Side-chain swaps in a nanobody against a Shewanella DUF2384 domain-containing protein

The target is a DUF2384 domain-containing protein from Shewanella, possibly a single domain of it, with the sequence: MVDVSKSRELLEKAIGQYFSENEKKYIYPLLLNWSGNADNIISWFENEPIPAFGNKTAKSLCGSGQAEQVIEYLKAIESGGFA

The starting nanobody, numbered sequentially and not by an antibody scheme, is: QVQLVESGGGLVQAGGSLRLSCAASGFTFSGRVAYWYRQAPGKEREWVAAIIGERDLTRYADSVKGRFTISRDNAKNTVYLQMNSLKPEDTAVYYCNVEVAKGGGSLEHYWGQGTQVTVSA

Predicted complex (target, then binder):
């Protein structure tokens, strides 16, 4: 019963500072749909190199003012290439 | 089934130009993430360029900035790499790659077979 609330709380703590409230309304559902687990999303955000950005992490990009580009990247990988 | 086919490689003298193409079937490049990578003999595959999303956001490795241009032709479902001012150190097999979100927080990658670019001094 508290798992959904805990997942959003964990995301907010780890990544919330980098996005506006309007951006969060869009990206939190997208991220949780991509992975049903906040820990996986946080691990990706903090640790996974993104080749499109010279192997920088989403955290590094957001920290250097490029959060909008991370959102564009998330949209681009989320779109179904298959039916 | 996703299939990526690179073409346009060859032998060129330093300072020359080549344009690589990556044609896709079973996958649509529009709105997606596509990459060019390259791999020189005995080295790890390295990222070269990316084109991202509906707005064609482009990114380049420092070693190719100002010389290489990635682009996309959605009508032909093809991604290009225009390579100008080529140097011997650009010699490598060039690979097209696409990246798509998969469930569980993972990504799926598709690779072409590669096309050889050789730049002579």
């Amino acid at each position: 019963m508290v798992d959904v609330s805990k997942s959003r709380e964990l995301l907010e703590k780890a990544i919330g500072q980098y996005f506006s409230e309007n951006e969060k309304k869009y990206i939190y559902p997208l991220l949780l749909n991509w992975s049903g687990n906040a820990d996986n999303i946080i691990s990706w955000f903090e640790n996974e190199p993104i080749p499109a950005f010279g192997n920088k992490t989403a955290k590094s990009l957001c920290g250097s003012g490029q959060a909008e580009q991370v959102i564009e990247y998330l949209k681009a990988i989320e779109s179904g290439g298959f039916a | 089934q996703v299939q990526l086919v690179e073409s346009g490689g060859g032998l060129v003298q330093a300072g020359g130009s080549l344009r690589l193409s990556c044609a896709a079937s079973g996958f649509t490049f529009s709105g997606r993430v596509a990459y060019w990578y390259r791999q020189a003999p005995g080295k790890e595959r390295e990222w070269v360029a990316a084109i991202i999303g509906e707005r064609d956001l482009t990114r380049y490795a420092d070693s190719v900035k100002g010389r290489f241009t990635i682009s996309r032709d959605n009508a032909k479902n093809t991604v290009y790499l225009q390579m100008n001012s080529l140097k011997p150190e650009d010699t490598a097999v060039y690979y097209c790659n696409v990246e798509v979100a998969k469930g569980g927080g993972s990504l799926e990658h598709y690779w072409g077979q590669g096309t050889q670019v050789t730049v002579s001094a």

All structures here are computer models, and every effect on binding is predicted from them, not measured.

The first round puts threonine in place of Ser106 in the binder's CDR3, and the variant is predicted to bind on par with the starting design. Both residues hydrogen-bond to target Trp34 through their backbone, which may be why the extra methyl group matters little. The starting design remains the current lead.

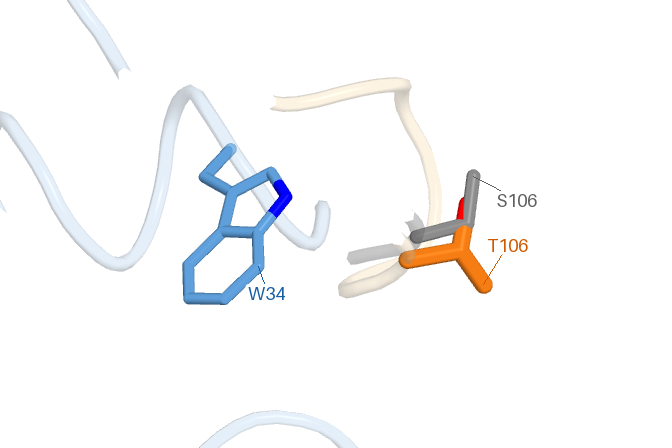
Threonine in place of binder Ser106 beside target Trp34, with the old side chain gray, the new one orange and target residues blue. Only one of the repeated predictions is pictured each time, with dashes for its possible hydrogen bonds; only those that persist from model to model count as bonds in the text.

With arginine in place of Gly103, also in CDR3, the binder is expected to bind equally well. The long, charged side chain only grazes target Trp34, as the glycine does, and binder Trp47 loses contact with target Pro51. The swap is not kept.

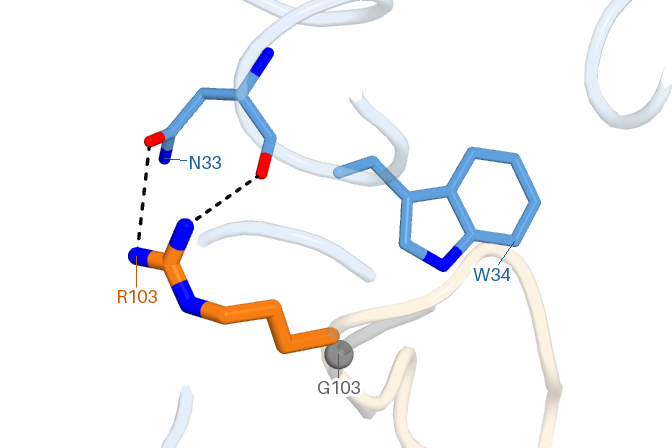
Arginine in place of binder Gly103, with target Asn33 and Trp34.

For serine in place of Gly31 in CDR1 and glutamate in place of Arg59 in CDR2, the model indicates essentially unaltered binding. Ser31 only brushes target Lys75 and Ala76. Glu59 still rests against target Ala52 and Phe53 but lacks the arginine's hydrogen bond to Gln69. Other CDR2 residues pick up contacts with target Glu72 and Tyr73, perhaps offsetting that loss. Neither swap is kept.

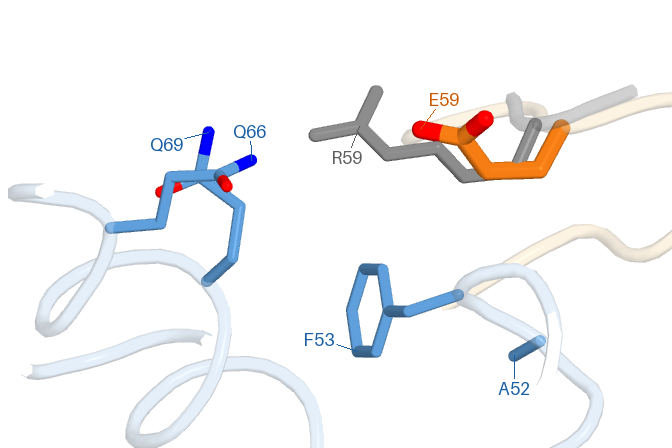
Glutamate in place of binder Arg59, with target Ala52, Phe53, Gln66 and Gln69.

A variant with tryptophan in place of Glu99 in CDR3 is predicted to bind worse. The glutamate lies against target Tyr73 and hydrogen-bonds to it, whereas the tryptophan meets target Pro51 instead. Binder Val2 and Tyr110 also part from target Phe82, suggesting that the bulky ring disturbs the fit beyond its own site. The swap is dropped.

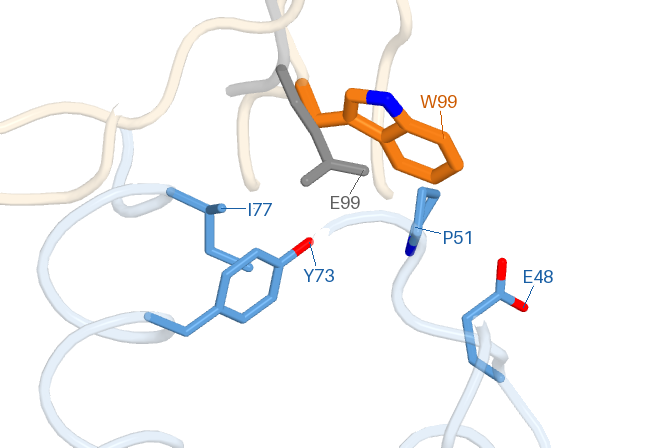
Tryptophan in place of binder Glu99, with target Glu48, Pro51, Tyr73 and Ile77.

Combining arginine in place of Gly103 with threonine in place of Ser106 is expected to give binding comparable to the current lead's. Thr106 keeps the backbone bond to target Trp34, and Arg103 only skims target Asn33, Trp34, Phe82 and Ala83. Binder Arg55 gains a salt bridge to target Glu72, while Ala101 replaces Val2 and Tyr110 against target Phe82. These exchanges seem to cancel, and the pair is set aside.

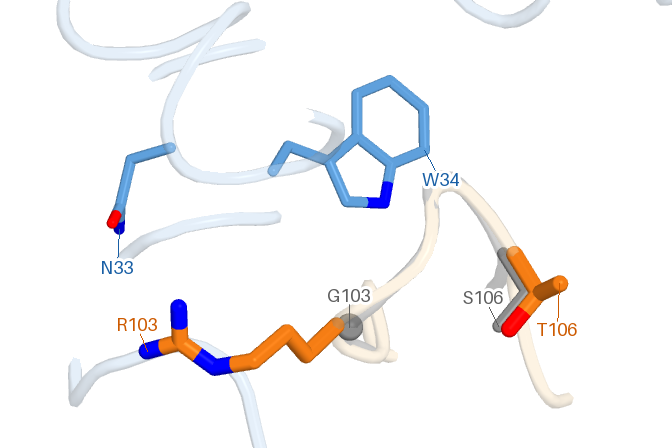
Arginine in place of binder Gly103 and threonine in place of Ser106, with target Asn33 and Trp34.

With proline in place of Glu99, the binder is predicted to bind better. Proline gives up the contacts with target Tyr73 and only lightly touches Ile77, but binder Val33 gains a backbone hydrogen bond to the backbone of target Ala76. Since tryptophan also loses Tyr73 and fares worse, a compact residue may be what suits this position. Proline may also stiffen the base of CDR3 and avoid burying a charge. This variant becomes the current lead.

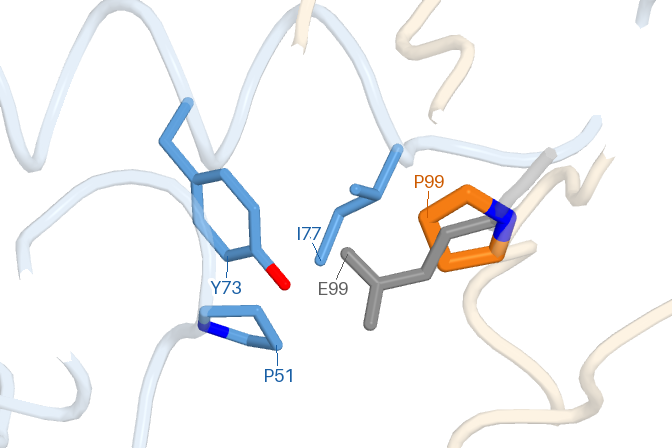
Proline in place of binder Glu99, with target Pro51, Tyr73 and Ile77.

For lysine in place of Ile52 in CDR2, the model indicates severely impaired binding. The isoleucine sits against target Phe53, a good match of branched hydrocarbon and aromatic ring. The lysine variant cannot be placed reliably on the target, so its contacts are unknown, but a charge at this nonpolar contact is a plausible cause. Ile52 stays.

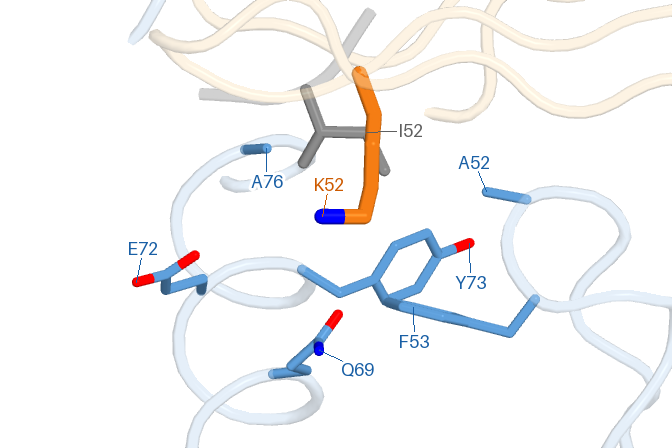
Lysine in place of binder Ile52, with target Ala52, Phe53, Gln69, Glu72, Tyr73 and Ala76.

A variant with tyrosine in place of Ala101 in CDR3 is computed to bind far worse. Tyrosine retains the alanine's packing with target Trp34 and Ile77 and its backbone bond to Ile77. However, binder Lys102 and Ser106 lose their backbone bonds to Trp34, and Leu107 no longer lies against it. The large ring appears to pry the surrounding loop away, so Ala101 stays.

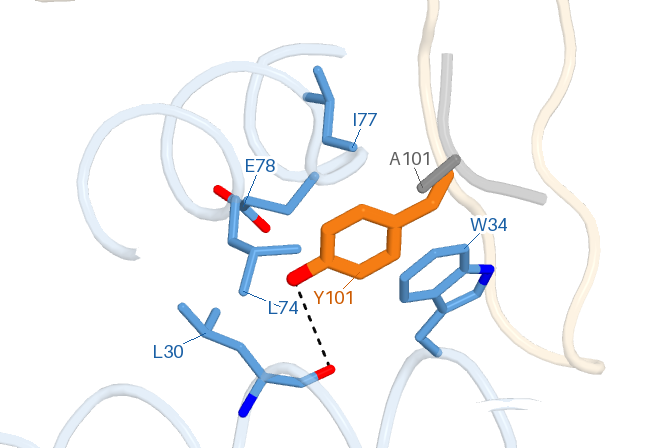
Tyrosine in place of binder Ala101, with target Leu30, Trp34, Leu74, Ile77 and Glu78.

Lysine in place of Tyr35 in CDR1 is predicted to give much weaker binding than the current lead. The tyrosine ring covers target Pro51 and Ala52, and with lysine the model finds no trustworthy binding arrangement. A flexible, charged chain is likely a poor substitute for a flat ring on this nonpolar loop. The swap is discarded.

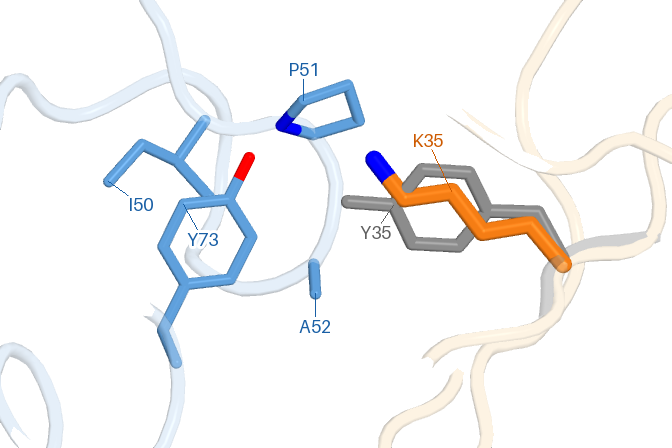
Lysine in place of binder Tyr35, laid onto the earlier design's pose, with target Ile50, Pro51, Ala52 and Tyr73.

With arginines in place of both Lys102 and Gly103 in CDR3, the binder is expected to bind better. Arg102 preserves the backbone bond to target Trp34. Arg103, where glycine makes only glancing contact, hydrogen-bonds to the backbone and side chain of target Asn33 and lies against Phe82. Binder Arg32 shifts from target Glu78 to Ser79 and Gly80, and Val33 loses its bond to target Ala76. Arg103 makes little difference in the earlier rounds without Pro99, and Arg102 is never tested alone, so the credit goes to the pair. Both enter the current lead.

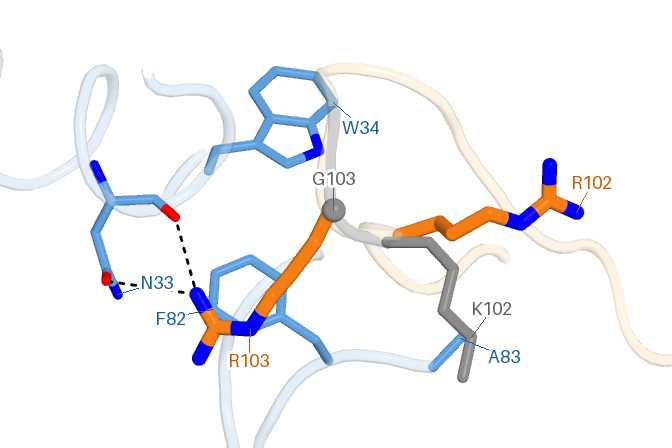
Arginines in place of binder Lys102 and Gly103, with target Asn33, Trp34, Phe82 and Ala83.

For aspartate in place of Arg55 in CDR2, the model indicates impaired binding. Neither residue holds a steady contact, though the arginine reaches target Glu72 in some earlier models, so a negative charge here may be repelled. Farther off, binder Arg32 loses target Gly80, and Val100 loses target Phe82. Arg55 is retained.

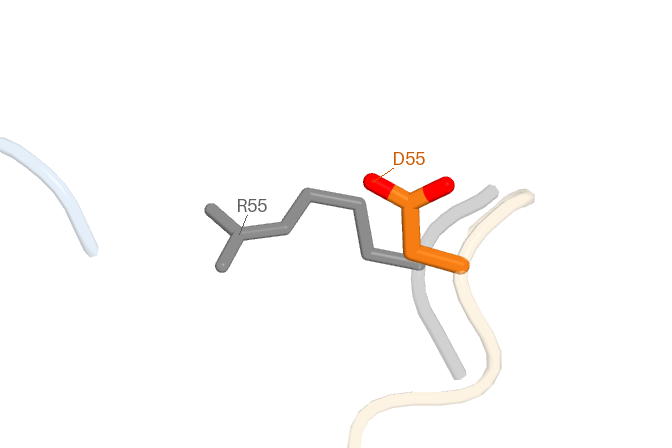
Aspartate in place of binder Arg55, with no target residue close enough to be drawn.

A variant with phenylalanines in place of both Tyr35 and Ile52 is predicted to bind far worse. Phe35, lacking the hydroxyl, no longer covers target Pro51 and only grazes Ala52 and Tyr73. Phe52 keeps target Phe53 and extends to Glu72 and Tyr73, while binder Ala50 loses target Ala52. The hold on this target loop seems to loosen despite the added contacts, though neither swap can be blamed alone. Both are dropped.

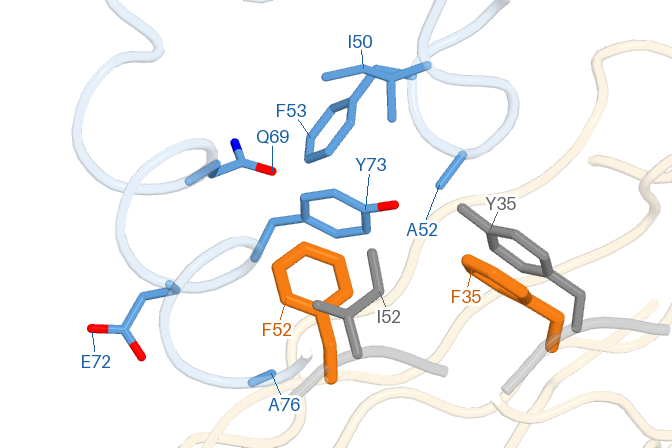
Phenylalanines in place of binder Ile52 and Tyr35, with target Ile50, Ala52, Phe53, Gln69, Glu72, Tyr73 and Ala76.

Serine in place of Tyr35, together with lysine in place of Gly104 in CDR3, is expected to weaken binding. The short serine makes no lasting contact where tyrosine covers target Pro51 and Ala52. Lys104 keeps the backbone bond to target Trp34 but loses the glycine's bond to Asn40, and binder Arg32 slips from target Ser79 and Gly80 to Glu78. Either swap could be responsible, and neither is kept.

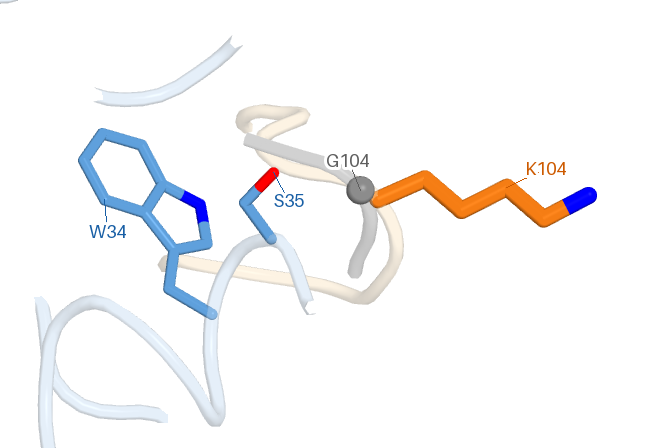
Lysine in place of binder Gly104, with target Trp34 and Ser35.

With glutamine in place of Ala50 in CDR2, the binder is predicted to bind far worse. Glutamine keeps the contact with target Ala52 and even adds a hydrogen bond to its backbone. Yet binder Trp47 loses target Pro51, and Arg32 loses target Gly80. The longer side chain may act as a wedge in a close fit, costing more than the new bond returns. Ala50 stays.

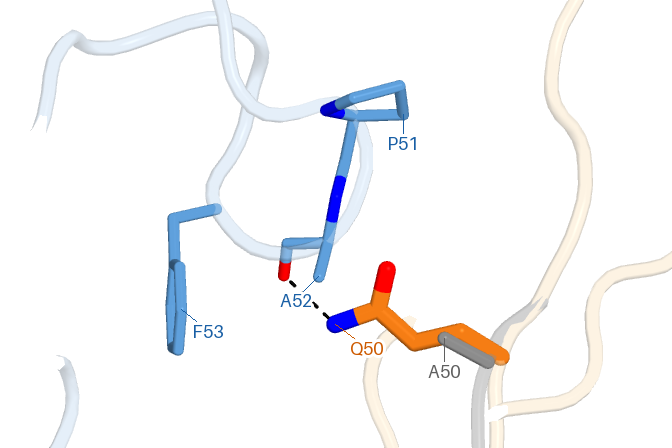
Glutamine in place of binder Ala50, with target Pro51, Ala52 and Phe53.

For histidine in place of Ser106, the model indicates reduced binding. The backbone bond to target Trp34 survives, and binder Arg55 gains a salt bridge to target Glu72, but binder Arg32, Val100 and Ala101 lose contacts with target Gly80, Phe82 and Glu78, respectively. Given that threonine is tolerated, the larger ring may unsettle the loop. The swap is not adopted.

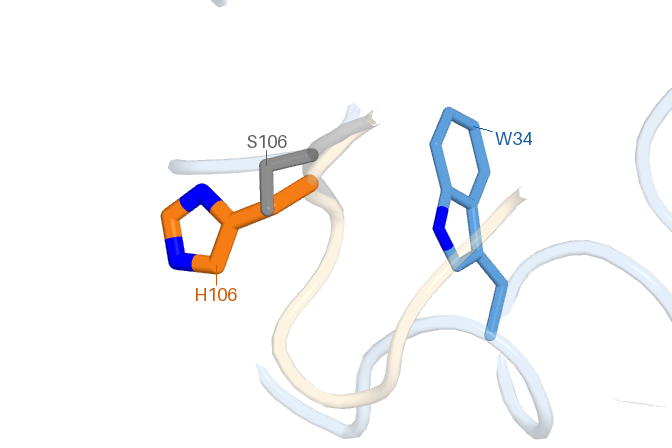
Histidine in place of binder Ser106, with target Trp34.

A variant with valine in place of Phe29 in CDR1 is computed to bind better. Neither residue makes steady contact with the target, and nothing else changes at the interface, so the contacts do not explain the result. An effect on the shape of CDR1 is possible. Val29 joins the current lead.

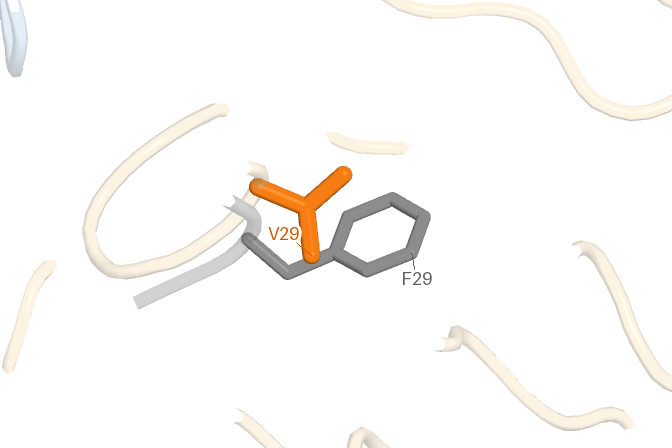
Valine in place of binder Phe29, with no target residue close enough to be drawn.

Arginine in place of Gly105 in CDR3 is predicted to give weaker binding than the current lead. Its backbone still hydrogen-bonds to target Trp34, but the glycine's pairing of main chain with main chain is lost. Binder Arg32 again moves from target Ser79 and Gly80 to Glu78. This turn may need backbone angles that glycine adopts most easily, and Gly105 stays.

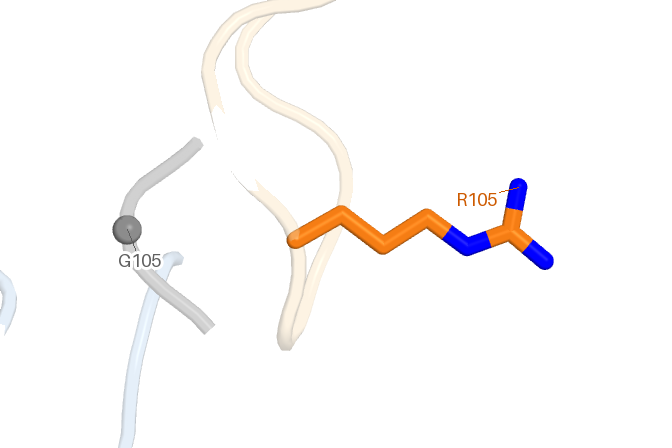
Arginine in place of binder Gly105, with the old binder laid onto the new pose and no target residue close enough to be drawn.

With lysine in place of Gly31 in CDR1, the binder is expected to bind equally well. Both residues merely brush target Ala76 and Ser79, consistent with a position at the rim that has room for a side chain but little for it to grip. The current lead is unchanged.

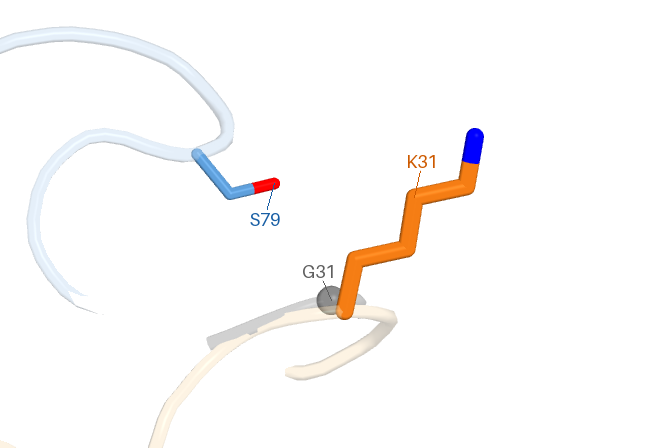
Lysine in place of binder Gly31, with target Ser79.

For glycine in place of Arg55 and threonine in place of Ser106, the model indicates about the same binding. Glycine gives up the arginine's faint contact with target Glu68 and Glu72, and Thr106 keeps the backbone bond to target Trp34. This suggests that the earlier aspartate suffers from its negative charge more than from the missing arginine. Neither swap is kept.

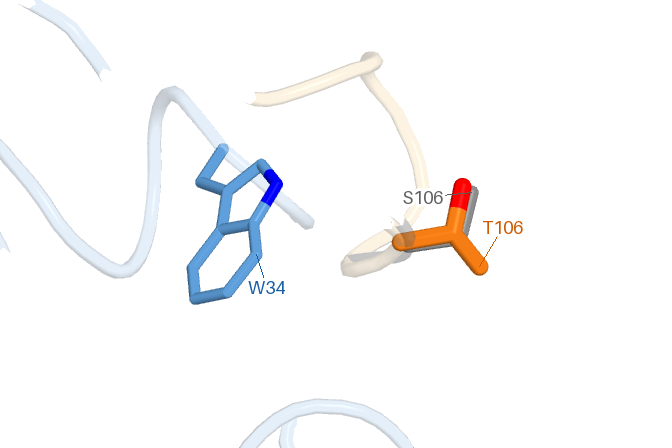
Threonine in place of binder Ser106, with target Trp34.

The best design overall carries valine in place of Phe29, proline in place of Glu99, and arginines in place of Lys102 and Gly103. It is predicted to bind far better than the starting design, and its interface is modelled with confidence. Its sequence is: QVQLVESGGGLVQAGGSLRLSCAASGFTVSGRVAYWYRQAPGKEREWVAAIIGERDLTRYADSVKGRFTISRDNAKNTVYLQMNSLKPEDTAVYYCNVPVARRGGSLEHYWGQGTQVTVSA

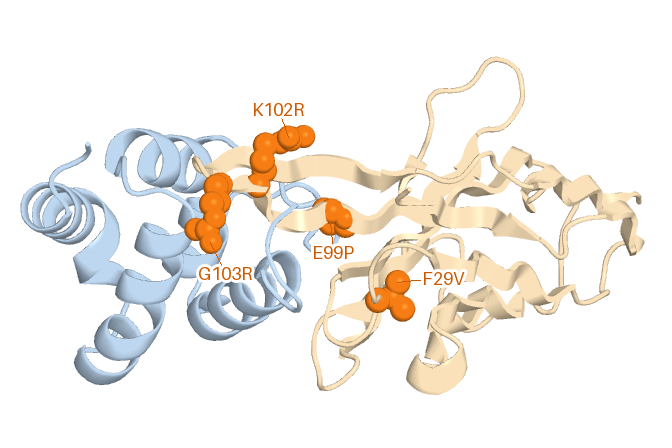
The whole final complex, with the target pale blue, the binder pale orange and the side chains that differ from the start as orange spheres.

The predictions favor a close, largely nonpolar fit around target Pro51, Ala52 and Phe53. The binder supplies it with tyrosine at 35, tryptophan at 47, a small alanine at 50 and a branched isoleucine at 52, while Arg59 bonds to the target backbone alongside. Binder Val33 covers target Tyr73 and Ala76, and Arg32 bonds to the target backbone from Ser79 to Gly81.

They also favor a CDR3 that holds target Trp34 mainly through backbone bonds. It does best with proline at 99, alanine at 101 against target Trp34 and Ile77, glycines at 104 and 105, and serine or threonine at 106. Paired arginines at 102 and 103 suit this loop, with the latter reaching target Asn33 and Phe82. Away from the contacts, valine is preferred to phenylalanine at binder position 29, and position 31 appears permissive. The models argue against lysine at 35 or 52, aspartate at 55, and bulky side chains at 50, 99, 101, 105 or 106, even where a swap adds a contact of its own.